User: The target is the CRISPR-associated endoribonuclease Cas2 from a Leptospiraceae bacterium: MKNLWIISYDISNPKRLRKVAKFLEGYGTRIQESVFKVYVNDRDIEKIKWELTKKIEEIDSIFYFRFCNSCAERIQNQNPKLFQFDKDLTFRIF

The starting nanobody, numbered sequentially along its chain, is: EVQLVESGGGVVQPGGSLRLSCAASGSAVSENDLAWYRQAPGKQRELVALIFTSDFIPSADSVKGRFTISRVNAKDTVYLQMNSLRPEDTALYYCYMQRQLGWILFKYWGQGTLVTVSS

The two are predicted to dock like this:
Amino acid sequence: MKNLWIISYDISNPKRLRKVAKFLEGYGTRIQESVFKVYVNDRDIEKIKWELTKKIEEIDSIFYFRFCNSCAERIQNQNPKLFQFDKDLTFRIF
Amino acid sequence: EVQLVESGGGVVQPGGSLRLSCAASGSAVSENDLAWYRQAPGKQRELVALIFTSDFIPSADSVKGRFTISRVNAKDTVYLQMNSLRPEDTALYYCYMQRQLGWILFKYWGQGTLVTVSS
Repeated sequence: MKNLWIISYDISNPKRLRKVAKFLEGYGTRIQESVFKVYVNDRDIEKIKWELTKKIEEIDSIFYFRFCNSCAERIQNQNPKLFQFDKDLTFRIF
Repeated sequence: EVQLVESGGGVVQPGGSLRLSCAASGSAVSENDLAWYRQAPGKQRELVALIFTSDFIPSADSVKGRFTISRVNAKDTVYLQMNSLRPEDTALYYCYMQRQLGWILFKYWGQGTLVTVSS
């Protein structure tokens, strides 16, 4: 079962920051400067966590927020064309 | 107050085995991602083993197949079984726990236990 995950990070080193962002682009879409959305099952989020663990240092932080699908459908933003979640369709990038 | 107390370090010959223990208090082992790190003299601290709260155990390349992390939630204890030890495994080994609660990331370190592998 796939869920929406919001991944938010605070990484001070520019090289590590670019590595994390490039990795996450393979799974989902950037929605803010240091925030990505991914729509993945539990196995894939565990792989993401492991790969990101290898790319960061102790001073860096990454937060993972799981949304149930009904909760994910209620997420709002001022620019809806930039953020859209639909569990019945494949992940879309605008 | 969260505390991590490592034990089980010592001196062992190459090819030998050791089992490290980490007793946690103040936060349940079942609620945390758990790891062992090591630091050899003059080197940066490196991740050795990790178990997520889901029980997923990825492998660290440097010790693949030789070290096994495990936990016993009822005892609030995490373990590192080290087999086929080599001189390059000589290091100070640290127990680590982390837990996300909303927008707070808790990180906890033990004091370390020394492992020496000498021929």

Reply: All structures and effects here come from computational prediction, and none has been confirmed by experiment.

User: The first round is F56V. In the binder's CDR2, Phe56 rests against the target's Glu46. How is the predicted favourability of binding affected?

Reply: It drops sharply, and the complex can't be modelled reliably. Valine probably lacks the reach and flat surface that the ring offers this target helix.

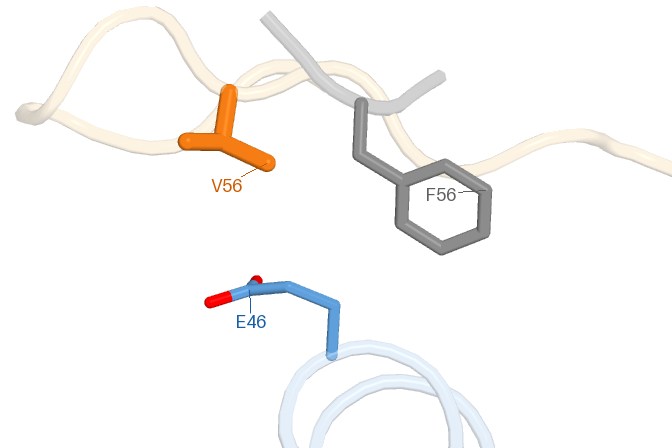
F56V near target Glu46, with the old side chain gray, the new one orange and the target's residues blue. Dashes in these pictures mark polar contacts in a single prediction; the description keeps to bonds found in a majority of the models.

User: Next come A28S in CDR1, with D55G and S59V in CDR2. Ala28 and Asp55 make no consistent target contact, and Ser59 only grazes the target's Trp50. Is predicted binding worse or better?

Reply: Much better, so this becomes the running best. Ser28 and Gly55 stay clear of the target and Val59 still only grazes Trp50, so contacts don't explain the gain. Glycine might ease the CDR2 turn while removing a negative charge, but no single substitution can be credited.

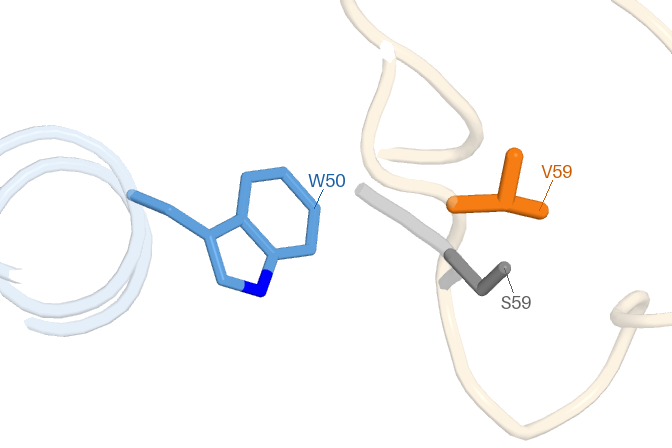
S59V beside target Trp50.

User: In CDR3, binder Tyr96 has no lasting target contact, Gln100 lies against the target's Phe63 and hydrogen-bonds to its Tyr64 backbone, and Trp103 covers its Ser8, Phe63 and Phe65. Should I prioritize Y96R, Q100D and W103I together?

Reply: No, deprioritize them. Predicted binding falls steeply, with no dependable placement on the target. Adding two charges and shrinking the tryptophan could each suit these aromatic-rich strands poorly.

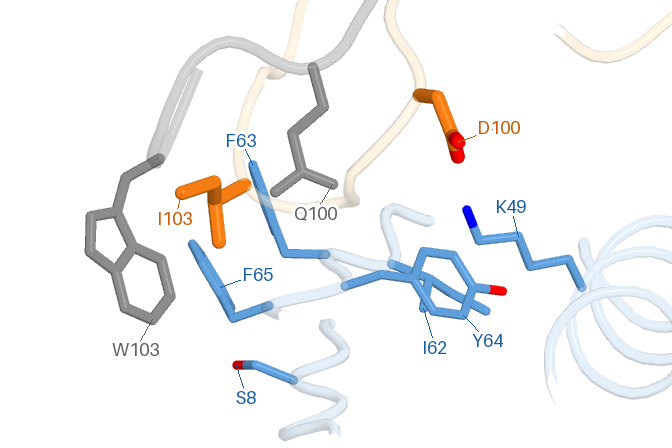
W103I and Q100D overlaid on the earlier design's pose, near target Ser8, Phe63, Tyr64 and Phe65.

User: Consider P58G, where the binder's CDR2 proline leans on target Trp50. Does it raise, lower or preserve predicted binding?

Reply: It raises it, and Gly58 joins the running best. The glycine hardly reaches Trp50, but binder Phe56 now settles against that ring. Removing the rigid proline may allow a more useful aromatic contact.

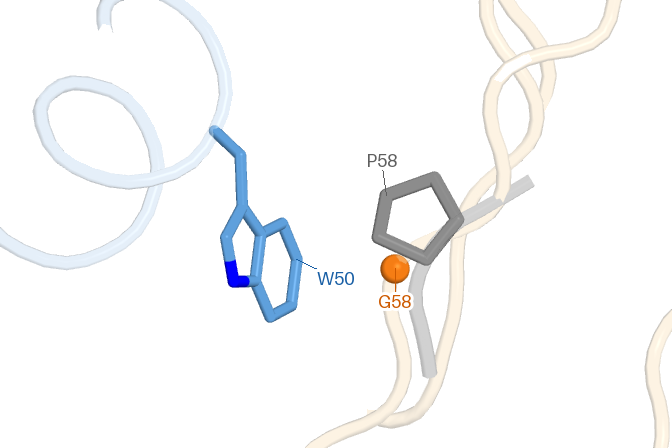
P58G next to target Trp50.

User: Binder Ser28 is away from the target, Phe52 in CDR2 sits against target Lys49 and Trp50, and Val59 brushes Trp50. Does the S28K, F52L, V59S variant outperform the running best?

Reply: No, they are predicted to perform alike, and the running best stays. Leu52 meets Glu46 and Lys49, giving up Trp50, while Lys28 makes no regular contact and Ser59 just brushes Trp50. Leucine seems an adequate nonpolar substitute, although the other substitutions could mask a cost.

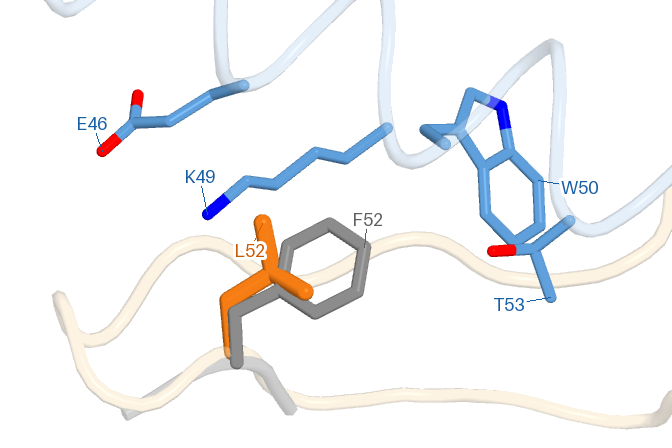
F52L among target Glu46, Lys49, Trp50 and Thr53.

User: The binder's Gly102, in CDR3, skims target Phe63 and Phe65. Describe the predicted binding consequence of G102Y.

Reply: Decline. Tyr102 still only skims those rings, and the neighbouring binder Trp103 loses contact with Ser8 and Phe63. Glycine's small size or flexibility probably helps seat the tryptophan, so the running best keeps it.

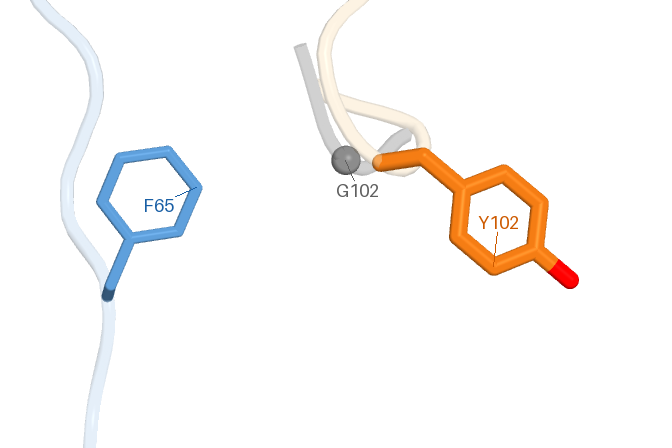
G102Y near target Phe65.

User: Binder Trp103 spans the target's Ser8, Phe63 and Phe65. How does W103V alone affect the predicted favourability of binding?

Reply: It goes down a long way. Val103 retains only Phe65. Valine is hydrophobic too, so the likely problem is size, since tryptophan's double ring can bridge all three strand residues.

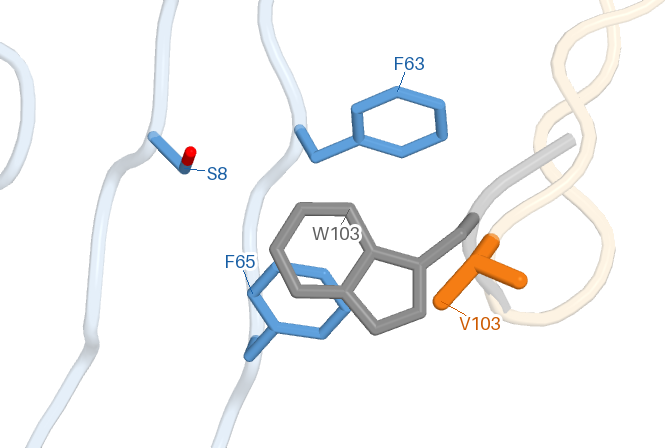
W103V with target Ser8, Phe63 and Phe65.

User: Binder Phe52 contacts target Lys49 and Trp50, Ser54 in CDR2 hydrogen-bonds to target Glu46, and Ile104 in CDR3 lightly meets target Phe63. Is predicted binding worse or better with F52K, S54T and I104L?

Reply: Far worse, and the binding mode becomes uncertain. Lys52 would put a positive charge beside the target's Lys49, a plausible cause, though the two milder substitutions may contribute.

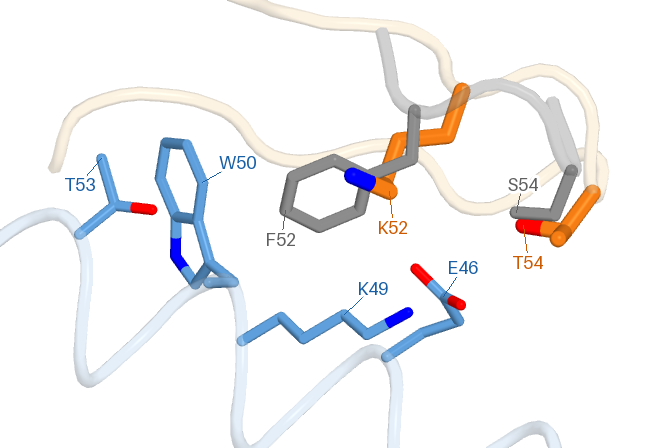
F52K and S54T near target Glu46, Lys49, Trp50 and Thr53.

User: Binder Phe56 lies against target Glu46 and Trp50, Gly58 grazes Trp50, and Gln100 contacts target Phe63 and the Tyr64 backbone. Should I prioritize the combination F56K, G58W and Q100F?

Reply: No, expected binding falls heavily and no convincing complex emerges. Lys56 gives up the ring, Trp58 may crowd the target's Trp50, and the Phe100 side chain cannot hydrogen-bond. Their shares of the loss can't be separated.

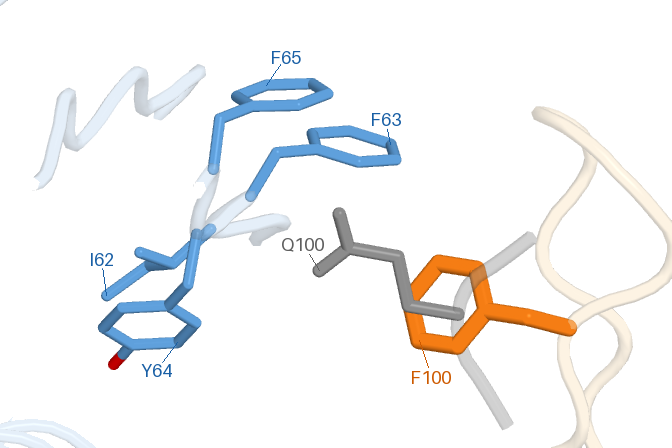
Q100F superimposed on the earlier design's pose, beside target Ile62, Phe63, Tyr64 and Phe65.

User: Consider L50E, S54D and G58Y. The binder's Leu50, in CDR2, nestles against target Trp50 and Thr53, Ser54 bonds to target Glu46, and Gly58 is just within reach of Trp50. Is predicted binding raised, lowered or preserved?

Reply: Lowered greatly, with no trustworthy docking. Glu50 would bring charge into a nonpolar contact, Asp54 could repel Glu46, and Tyr58 adds bulk. Any of these might be responsible.

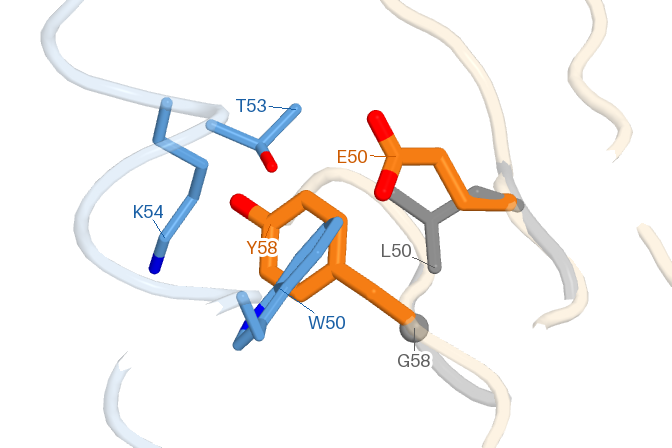
L50E and G58Y mapped onto the earlier design's pose, near target Trp50, Thr53 and Lys54.

User: On the target helix, binder Ser54 bonds to Glu46 and Phe56 contacts Glu46 and Trp50. Binder Gly102 skims the target's Phe63 and Phe65. Does the S54Y, F56M, G102Q variant outperform the running best?

Reply: No, it is predicted to underperform badly, and its position on the target is unresolved. It enlarges two small residues and removes the Phe56 ring. That echoes the earlier losses at 56 and 102 without isolating a cause.

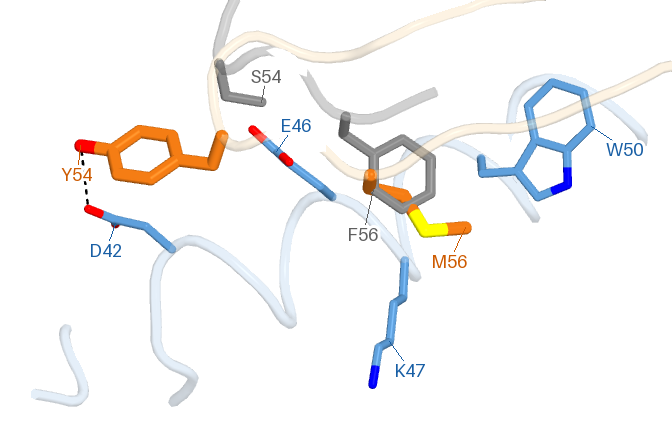
F56M and S54Y near target Asp42, Glu46, Lys47 and Trp50.

User: Binder Phe52 rests on target Lys49 and Trp50, Ser54 bonds to target Glu46, and Leu105 in CDR3 sits against target Ser61 and Phe63. What is the predicted consequence of F52P, S54H and L105F?

Reply: Decline, and a large one. No reliable arrangement is found. Proline may distort CDR2, while histidine and phenylalanine may be too bulky for the places they fill.

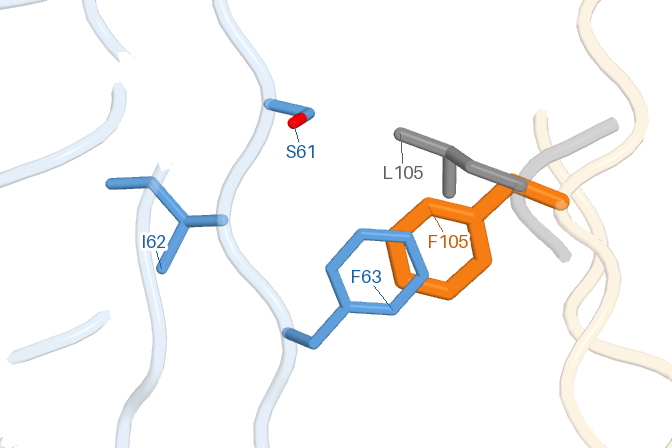
L105F laid over the earlier design's pose, with target Ser61, Ile62 and Phe63.

User: Now take L50E, S54Q and G58L, replacing the binder leucine against target Trp50 and Thr53, the serine bonded to Glu46, and the glycine at the edge of Trp50. How is the predicted favourability of binding affected?

Reply: It falls a great deal, leaving the complex poorly defined. Both variants with Glu50 fare badly, which fits a dislike of charge there, but both also replace Ser54 and Gly58.

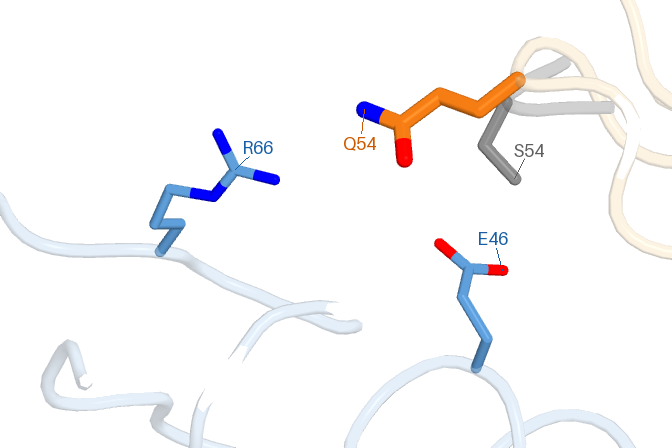
S54Q set onto the earlier design's pose, near target Glu46 and Arg66.

User: Binder Phe56 touches both Glu46 and Trp50 of the target. Is predicted binding worse or better with F56L alone?

Reply: Much worse. Leu56 keeps Glu46 but loses Trp50. Binder Leu50 also parts from target Thr53, and binder Trp103 from target Phe63. Together with the valine result, this suggests that a smaller aliphatic side chain cannot replace the ring, which may help position the whole binder.

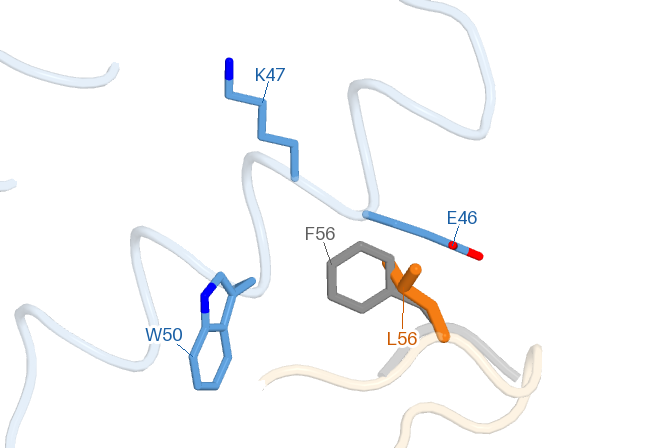
F56L beside target Glu46, Lys47 and Trp50.

User: F52Y adds a hydroxyl to the binder ring that lies against target Lys49 and Trp50. Should I prioritize it?

Reply: No, predicted binding drops markedly. Tyr52 stays against Lys49 and hydrogen-bonds to Thr53 and the backbone of Lys49 and Trp50, while binder Arg45 gains a salt bridge to target Glu58. These additions don't explain the loss. Packing against Trp50 disappears, but it also does with Leu52, so the cost may lie in burying a polar hydroxyl against the helix.

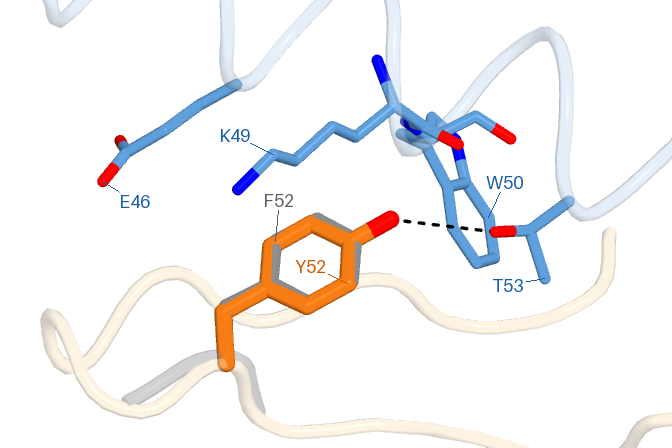
F52Y among target Glu46, Lys49, Trp50 and Thr53.

User: Consider F52E, F56Y and G58D. Binder Phe52 and Phe56 flank target Trp50, also touching Lys49 and Glu46 respectively, and Gly58 grazes that tryptophan. Do they raise, lower or preserve predicted binding?

Reply: They lower it severely, and no credible binding mode remains. Two acids and a hydroxyl probably make the surface around Trp50 too polar. Whether Tyr56 alone would be tolerated is unknown.

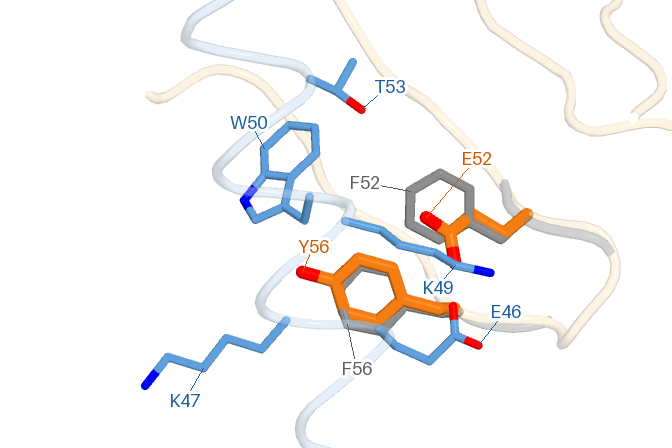
F52E and F56Y overlaid on the earlier design's pose, near target Glu46, Lys49 and Trp50.

User: Binder Phe52 meets target Lys49 and Trp50, Gln100 meets Phe63 and the Tyr64 backbone, and Trp103 covers Ser8, Phe63 and Phe65. Does the F52I, Q100Y, W103M variant outperform the running best?

Reply: No, it is expected to do far worse, and it can't be placed with confidence. Losing the broad Trp103 ring is a reasonable suspect given W103V, but the other two substitutions also disturb existing contacts.

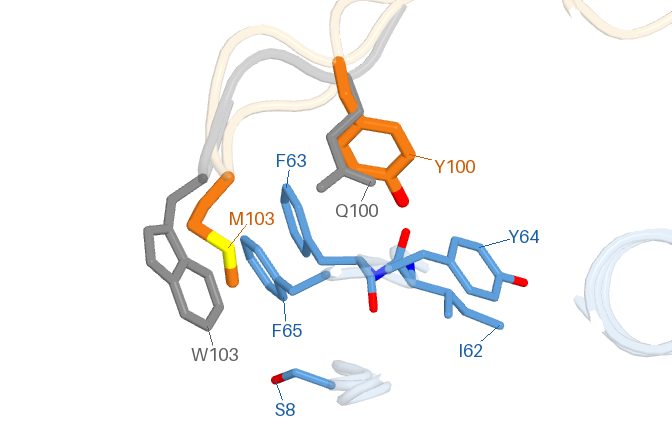
W103M and Q100Y superimposed on the earlier design's pose, with target Ser8, Phe63, Tyr64 and Phe65.

User: Binder Val59 makes only glancing contact with target Trp50. Give the predicted binding consequence of V59I.

Reply: None. Ile59 is just as peripheral, and a salt bridge from binder Arg45 to target Glu58 appears without evident benefit. The position seems tolerant, and the running best keeps valine.

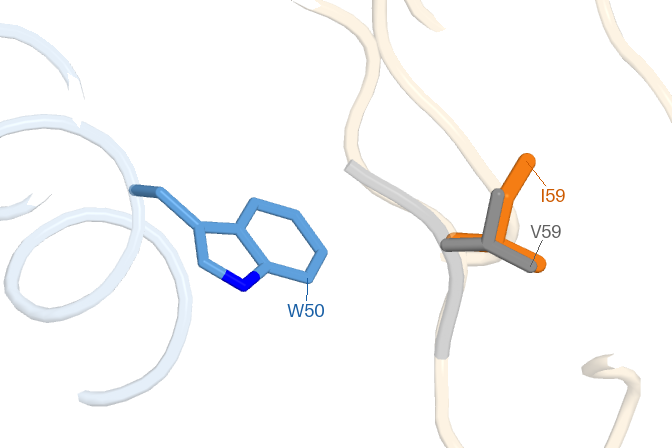
V59I beside target Trp50.

User: Which design is best overall, and what does this target want from a binder?

Reply: The design from round four, carrying A28S, D55G, P58G and S59V, is predicted to bind far better than the start, with moderate confidence in its modelled interface.

Its sequence is: EVQLVESGGGVVQPGGSLRLSCAASGSSVSENDLAWYRQAPGKQRELVALIFTSGFIGVADSVKGRFTISRVNAKDTVYLQMNSLRPEDTALYYCYMQRQLGWILFKYWGQGTLVTVSS

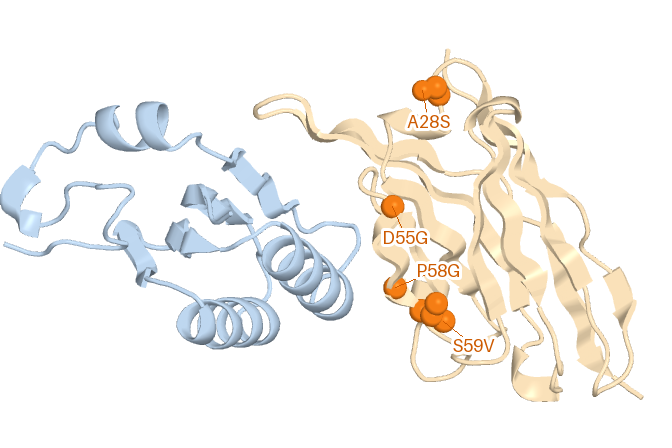
The whole final complex, with the target pale blue, the binder pale orange and side chains that differ from the start as orange spheres.

The predictions favor covering two aromatic patches on the target. On the helix, Trp50 is surrounded by the binder's framework Leu47 and CDR2 Leu50, Phe52 and Phe56. Position 56 does best with phenylalanine, and 52 with a nonpolar side chain, either phenylalanine or possibly leucine. Glycine beats proline at 58. Ser54 supplies a hydrogen bond to target Glu46, though it is never changed alone.

On the strands, the predictions favor a broad tryptophan at binder position 103 over target Ser8, Phe63 and Phe65, with glycine beside it at 102. Binder Leu105 adds nonpolar contact and Gln100 bonds to the Tyr64 backbone. At the adjoining target loop, binder Lys107 bonds to the backbone of Glu58 and Asp60, and Trp109 rests against Glu58. The individual importance of those four binder residues is untested.

The clearest things to avoid are smaller aliphatic residues at 56 or 103 and tyrosine at 52 or 102. Charges around target Trp50 also look unfavourable, though only from combined substitutions. Extra hydrogen bonds or salt bridges are no guarantee of better predicted binding, and the gains here come from changes beside the main contact residues that leave those residues intact.